# A nanobody at the helix and strand face of SepF

The starting design was a 125-residue nanobody modelled against the cell division protein SepF from Actinomycetes, possibly a single domain of it. Nothing was measured at the bench: all structures and binding effects here are computational predictions. Numbering runs sequentially along each chain, not by an antibody scheme.

Target sequence: MVKTVRPVTYDDVIYIGHYFREGLPVVMDLTALANPDAQAFVDFAAGLVVGCGGTMERVAPKVFLLAPGSI

Starting nanobody: EVQLVESGGGLVEAGGSLRLSCVASGLTVSRYDIAWFRQVPGQEREFVSHINGYSGSTYYADSVKGRFTISRDNAKNAMYLQMNELKPDDTAVYYCAADLKTLRPSERARDYEFWGQGTQVTVSS

The two are predicted to dock like this:
Amino acid sequence: MVKTVRPVTYDDVIYIGHYFREGLPVVMDLTALANPDAQAFVDFAAGLVVGCGGTMERVAPKVFLLAPGSI
Amino acid sequence: EVQLVESGGGLVEAGGSLRLSCVASGLTVSRYDIAWFRQVPGQEREFVSHINGYSGSTYYADSVKGRFTISRDNAKNAMYLQMNELKPDDTAVYYCAADLKTLRPSERARDYEFWGQGTQVTVSS
């Protein structure tokens, strides 16, 4: 099951962290954010996938797939 | 306001060298993926090179590999393209482009949000 998160404020970052740490793939849709806020989410996601294992792939402009590691 | 300003283009004979510069304002280059594209009139923009904003790793299109070198100077908020062994086929308008820093920068022009005005490079035979 893939969880799609479309943040509108930085407070929404908690949902991305929660689902990813639960082992769920997350679609991070940043299209509602201005670039400074979108960059903050990308930095968070990059740290999350590097720290927990996994990958981050751009699937459309400002839309990313975060895939957990195999376990 | 984000601005990317290219410079260093010009007319050069085949086999010659040019160094392009891209100076950014309104963004910090270390927080973005920065790329060079080029365009010949009537054709789509072609990927030339990018530098990863996280790792600093560099990537090149096959047509320029070994001849072109991309670099970044974070203190000057600038990116450079050293172009050696230039060929007439390298004639194009060269654009600097930037987009949100990611773990894997894109080679697709449509994925880049910010663009410079372009600088003409003309290689005569």

The binder lay across a helix and the neighboring strands of the target. From CDR1, R31 formed a salt bridge with the target's D43. From CDR2, Y54 hydrogen-bonded to the target's D43 and V42 backbone and rested on A46.

CDR3 supplied the rest. Its L100 and L103 made hydrophobic contacts along the target helix, where K101 and E113 hydrogen-bonded to Q39 and N35, respectively. On the target strands, D99 paired with R58, D111 leaned on that arginine, and T102 touched F64.

Each round was compared with the template, the best design up to then, and its substitutions were kept only if it came out ahead.

## CDR3 along the strands

In round 1, T102S and D111Q, applied to this binder, yielded a looser predicted binder of SepF. Serine removed a methyl group from the residue touching the target's F64, and glutamine removed a negative charge beside its R58. The variant had no reliable pose, so there were no new contacts to explain the result.

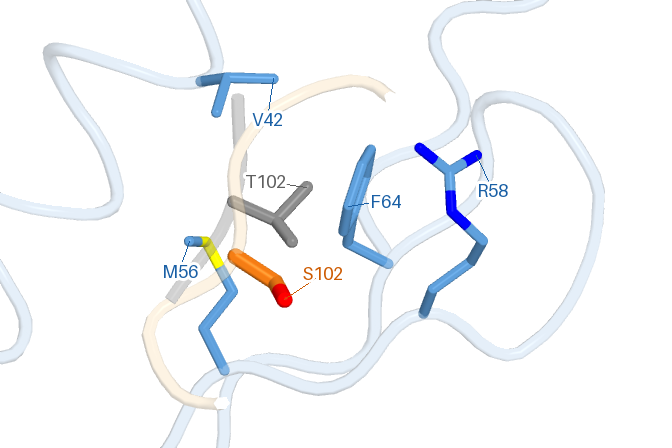
T102S near the target's V42, M56, R58 and F64, with the old side chain gray, the new one orange and target residues blue. These views use one predicted model apiece and draw its polar contacts as dashes; the text follows the consensus of the predictions, so the two can differ.

The thing to know about R104V and D111Q, in round 2, is that they weakened the predicted interaction. The binder's R104 had made no steady contact, whereas D111 had lain against the target's R58. That might seem to implicate glutamine, but paired substitutions and an uncertain pose left the cause open.

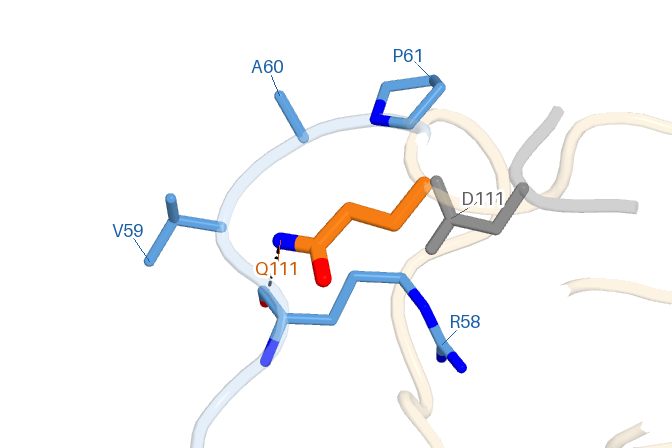
D111Q beside the target's R58, V59, A60 and P61.

Under T102S and F114Y, in round 3, the computed affinity moved downward. Tyrosine added a hydroxyl to a ring that had only grazed the target's N35, while serine again trimmed the side chain at its F64. These modest changes left no dependable pose, and the old contacts did not reveal why.

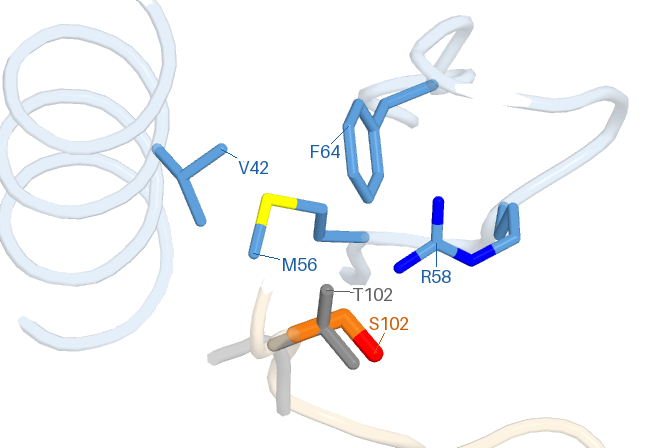
T102S with the target's V42, M56, R58 and F64.

In round 4, Y54D and D99E were, relative to the template, predicted to be detrimental to binding. Aspartate replaced the ring lying on the target's A46 and put an acid near its D43, plausibly causing repulsion. Glutamate kept the charge that had paired with the target's R58 but lengthened its reach. The complex could not be modelled with confidence.

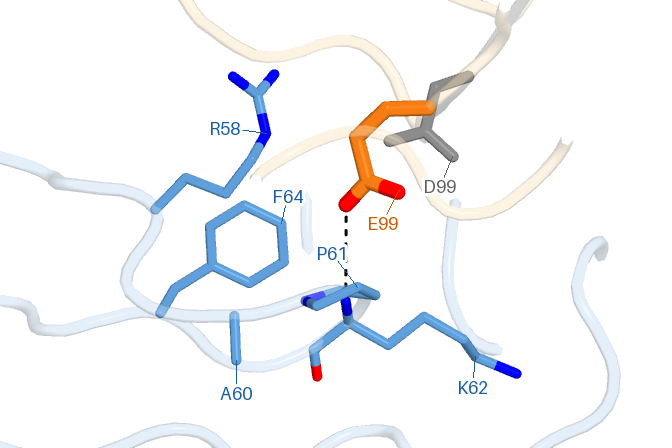
D99E near the target's R58, P61, K62 and F64.

Round 5 combined T102S, R104V and D111Q, and yielded a looser binder by prediction. Together they altered the contacts with the target's F64 and R58 and removed two charges from CDR3. Once more no clear pose emerged, and the starting design remained the template.

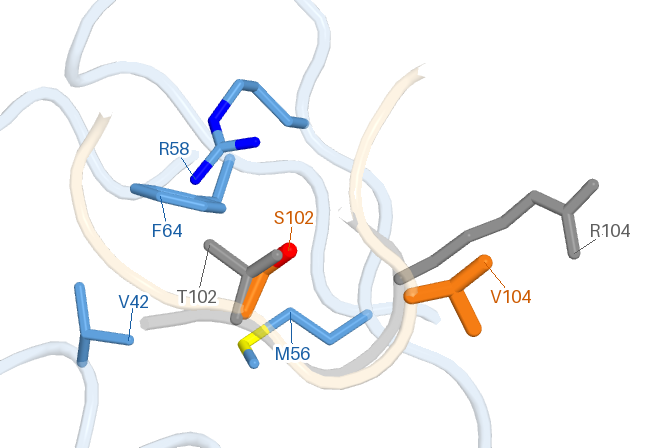
T102S and R104V, with the target's V42, M56, R58 and F64.

## The CDR3 tip and the helix

Round 6 brought L103H, D111Y and E113R, which weakened the modelled interaction and left the pose unresolved. The binder's L103 had occupied a nonpolar patch formed by the target's A46, V50 and M56, probably a poor home for histidine. Tyrosine also added bulk beside the target's R58, and arginine reversed the charge of the residue bonded to its N35.

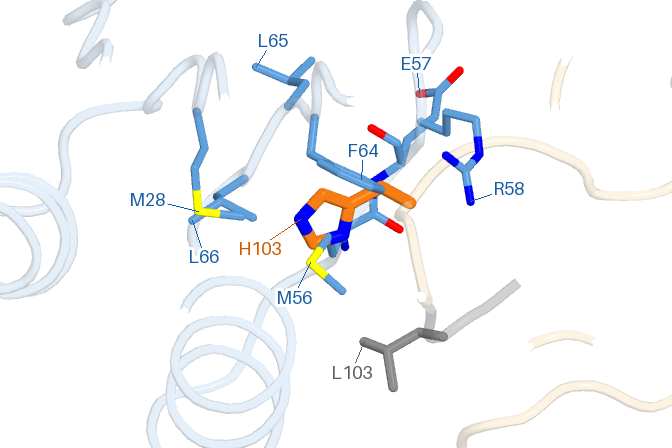
L103H laid onto the earlier design's pose, near the target's M56, R58, F64 and L66.

Under R31M, Y32I and L103F, in round 7, the predicted affinity fell. Methionine could not keep the salt bridge to the target's D43, and isoleucine replaced a ring that had brushed its N35. Phenylalanine kept position 103 hydrophobic but may have been too broad for the patch. Without a trustworthy pose, these possibilities could not be separated.

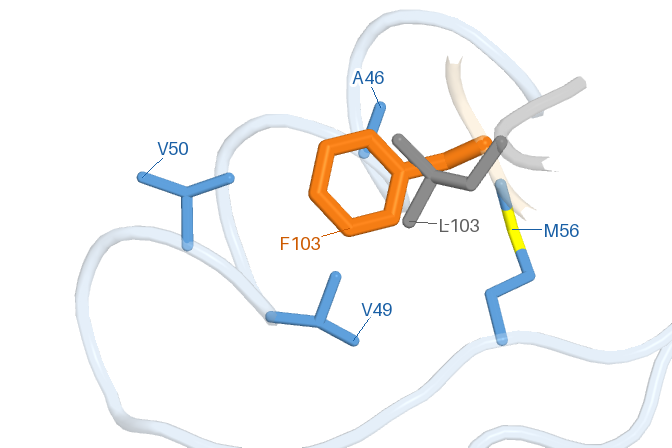
L103F against the target's A46, V49, V50 and M56.

L100A and L103K, in round 8, were expected to be detrimental to binding. Alanine removed most of the side chain that had covered the target's A38, Q39 and V42, while lysine brought a charge to the nonpolar patch. Either could have undermined the hydrophobic contact, and no firm placement was found.

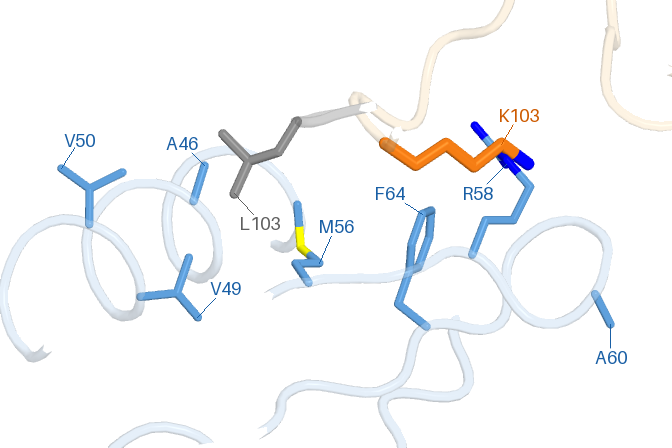
L103K laid onto the earlier design's pose, near the target's A46, V49, V50 and M56.

In round 9, D99A and K101P yielded a far tighter predicted binder, which became the template. Alanine gave up the salt bridge to the target's R58 and only just reached it, but the binder's D33, in CDR1, took over the pairing. Proline has no backbone NH, and position 101 exchanged its backbone hydrogen bond to the target's Q39 for nonpolar contact with V42.

Elsewhere in the binder, the R31 backbone now bonded to the target's Q39, Y54 settled on its V42, and T102 drew back from its F64. Proline may have stiffened CDR3 in a useful shape, while alanine may have opened the way for D33. Neither was tested alone, so the credit belonged to the pair.

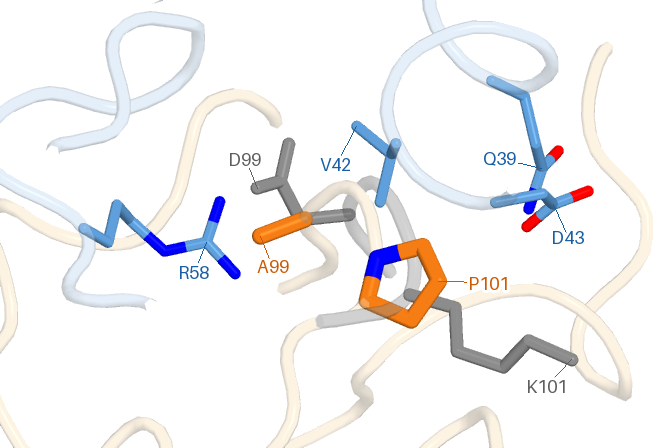
K101P and D99A with the target's Q39, V42, D43 and R58.

## Around the target's Q39 and R58

The thing to know about L100I and D111I, in round 10, is that they greatly weakened the predicted interaction. The binder's L100 had touched the target's Q39, V42 and K62 and bonded through its backbone to R58. Isoleucine branches closer to the backbone and may have disturbed that fit, while at 111 it put a wholly nonpolar side chain beside the arginine. No credible pose remained.

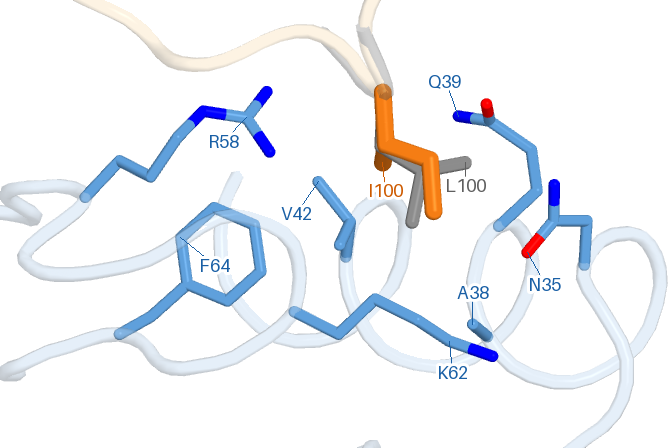
L100I among the target's A38, Q39, V42, R58 and K62.

Under R108D and F114S, in round 11, the computed affinity dropped sharply and the pose became uncertain. The binder's R108 had hydrogen-bonded to the backbone of the target's R58, a role a short aspartate could hardly copy. Serine removed the ring that now lay against the target's N35. Either loss may have mattered.

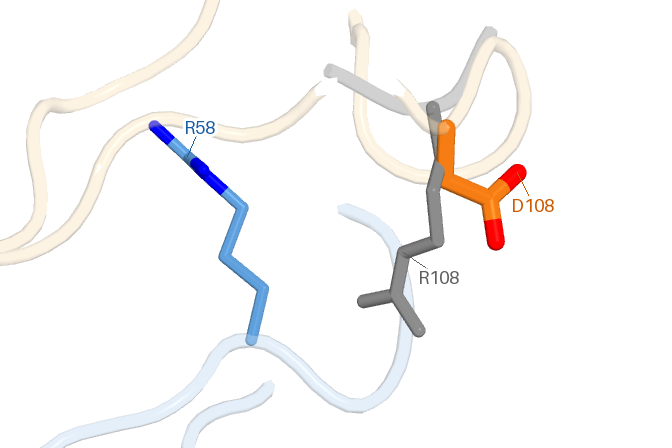
R108D beside the target's R58.

In round 12, T102N, L103I and D111R were predicted to be strongly detrimental to binding, with no settled pose. Asparagine replaced a threonine that had skimmed the target's M56, R58 and F64. Isoleucine reshaped the contact with its A46, V49, V50 and M56. Arginine at 111 put a like charge beside the target's R58, a plausible but unproven source of trouble.

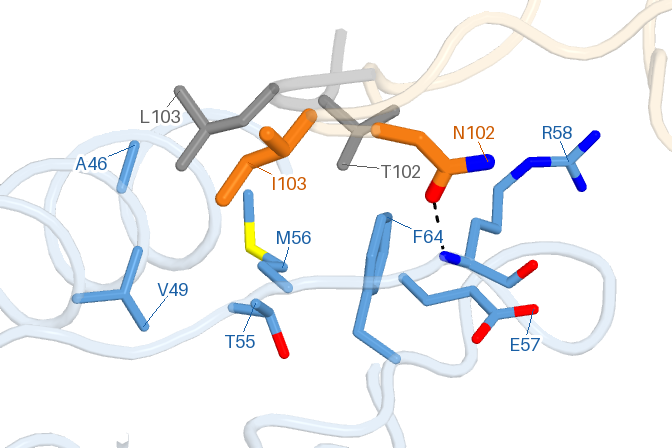
L103I and T102N near the target's A46, V49, M56, R58 and F64.

R31K and L100Y, applied in round 13, yielded a much looser predicted binder. Lysine kept the charge facing the target's D43 but lacked arginine's flat, multi-donor head. Tyrosine demanded more room than leucine beside the target's Q39 and V42. Crowding was a reasonable guess, though the variant could not be placed well enough to check.

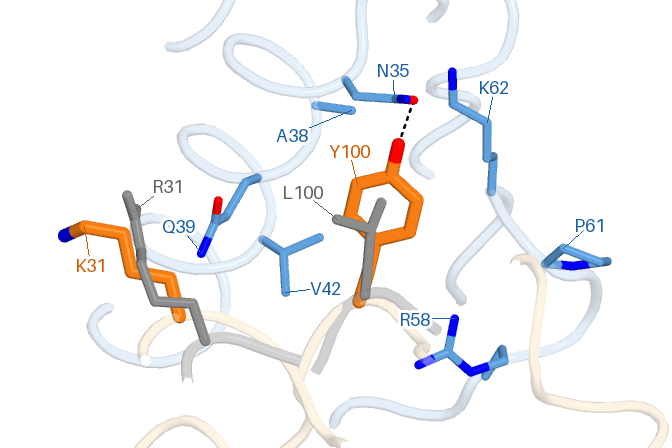
L100Y and R31K near the target's A38, Q39, V42 and R58.

## CDR2 and the strand backbone

Round 14 introduced Y54F and D111Q, which strengthened the predicted interaction and were carried into the template. Without the hydroxyl, F54 lost tyrosine's hydrogen bonds at the target's V42 and D43 but stayed on V42 and A46, suggesting that the ring was what mattered. Q111 went beyond aspartate's simple contact with the target's R58, making hydrogen bonds both through its own backbone and to the arginine's backbone.

The binder also gained contacts from A99 to the target's R58 and from L100 to A38, plus a hydrogen bond from T102 to the M56 backbone. Its L103 left the target's V50, and its R108 released the R58 backbone. D111Q had appeared in three poorer variants, so its effect probably depended on its partners or on the remodelled loop.

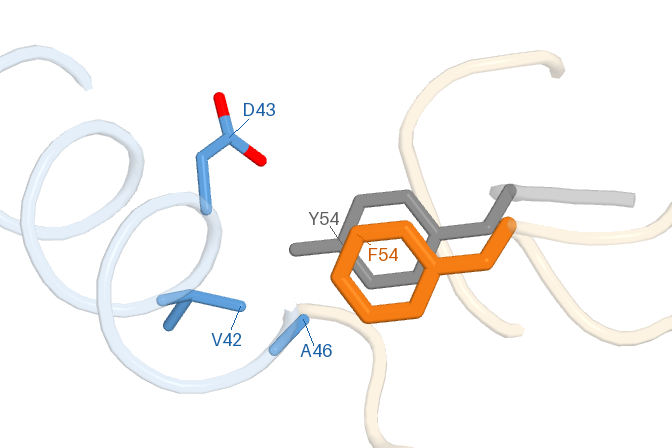
Y54F over the target's V42, D43 and A46.

Under R104N and Y112I, in round 15, the predicted affinity moved steeply downward. The binder's R104 had by then come to lie on the target's T55, with a backbone-to-backbone hydrogen bond to M56. Asparagine still bonded to the M56 backbone but kept neither of those original contacts. Isoleucine at 112 grazed only the target's P61, where tyrosine had also reached R58.

The binder's L103 lost its own backbone pairing with M56, T102 its bond to the R58 backbone, and R31 its backbone bond to Q39. New packing on the target's F64, V50 and R58 evidently did not compensate, which suggested that backbone pairing mattered more than added touches.

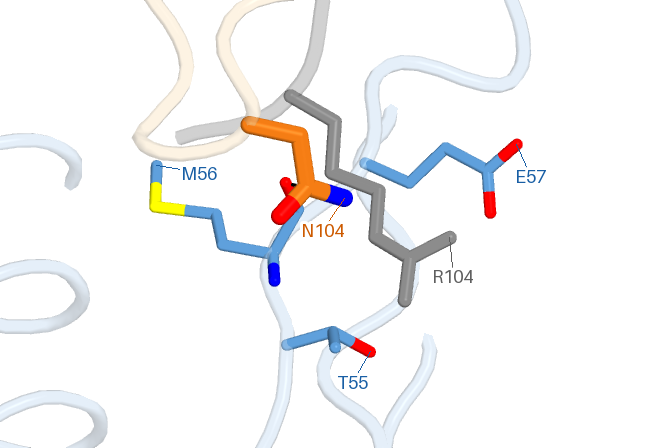
R104N beside the target's T55, M56 and E57.

T102S, R104V and Y112W, in round 16, were predicted to be beneficial for binding, and this variant became the template. Serine gave up threonine's hydrogen bonds to the target backbone but nestled against E57, R58 and F64. Valine, which favors strand conformations, kept the pairing with the target's M56 and covered both T55 and E57. Tryptophan, like tyrosine, only skimmed the target's R58 and P61, while the binder's Q111 gained contact with V59.

A better fit along the strand was a plausible explanation, although no substitution was isolated. Notably, T102S, R104V and D111Q, unfavorable together in round 5, now all belonged to the template.

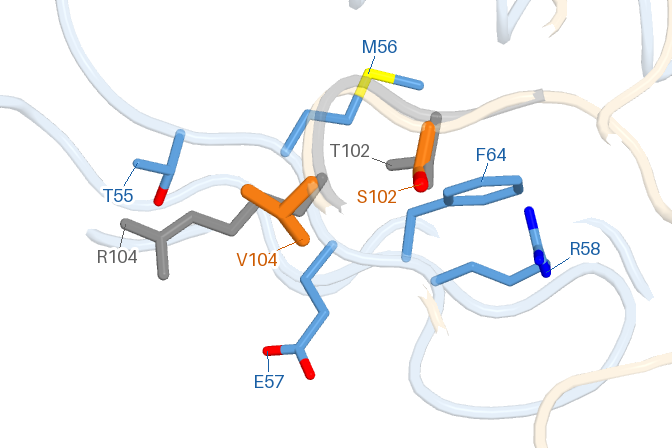
T102S and R104V along the target's T55, M56, E57, R58 and F64.

In round 17, D33Y and S102E yielded a far looser predicted binder with no reliable pose. Tyrosine removed the acid that paired with the target's R58. Glutamate put a longer, negative side chain where serine had fitted beside the target's E57, so a lost salt bridge and new repulsion may both have contributed.

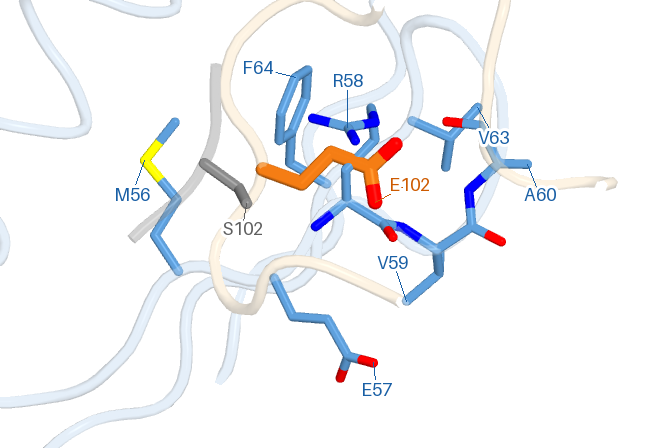
S102E laid onto the earlier design's pose, near the target's M56, E57, R58 and F64.

The thing to know about Y32L, L100R and L103F, in round 18, is that they severely weakened the modelled interaction. Leucine could not reproduce the binder's Y32 hydrogen bond to the target's N35. Arginine brought charge against the target's A38 and V42, and phenylalanine added bulk at its A46, V49 and M56. The pose was too uncertain to apportion blame.

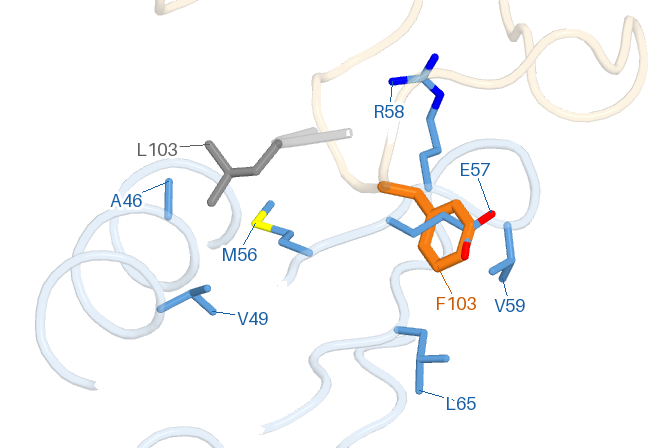
L103F laid onto the earlier design's pose, near the target's A46, V49 and M56.

## The interface as a whole

The best design came from round 16 and carried Y54F, D99A, K101P, T102S, R104V, D111Q and Y112W. It was predicted to bind far better than the starting design, with a confidently modelled interface.

Final nanobody: EVQLVESGGGLVEAGGSLRLSCVASGLTVSRYDIAWFRQVPGQEREFVSHINGFSGSTYYADSVKGRFTISRDNAKNAMYLQMNELKPDDTAVYYCAAALPSLVPSERARQWEFWGQGTQVTVSS

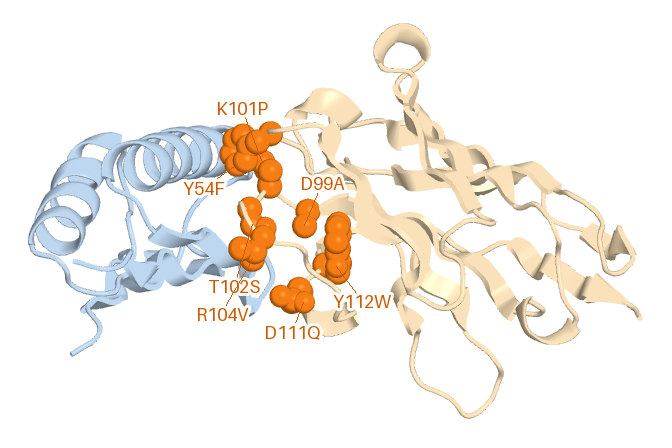
The final complex, with the target pale blue, the binder pale orange and side chains that differ from the start as orange spheres.

Along the target helix, the predictions favored nonpolar side chains: L100 on A38, Q39 and V42, P101 on V42, F54 on V42 and A46, and L103 on A46, V49 and the strand residue M56. Every variant that replaced either leucine fared worse, although each carried other substitutions too. Polar contacts bordered this patch, with the binder's R31 at the target's Q39, and its Y32 and E113 at N35.

Along the strands, they favored a small S102, a strand-forming V104, and backbone pairing from binder positions 103 and 104 to the target's M56. The target's R58 was the hub, met by an acid at binder position 33, a small alanine at 99, and hydrogen bonds from L100, S106 and a neutral Q111.

The predictions argued against charging or reshaping the two leucines, removing D33, disrupting the backbone pairing, or placing like charges beside the target's D43, E57 and R58. They also favored judging substitutions in context, since a set that fared poorly on one template could belong to the best design on another.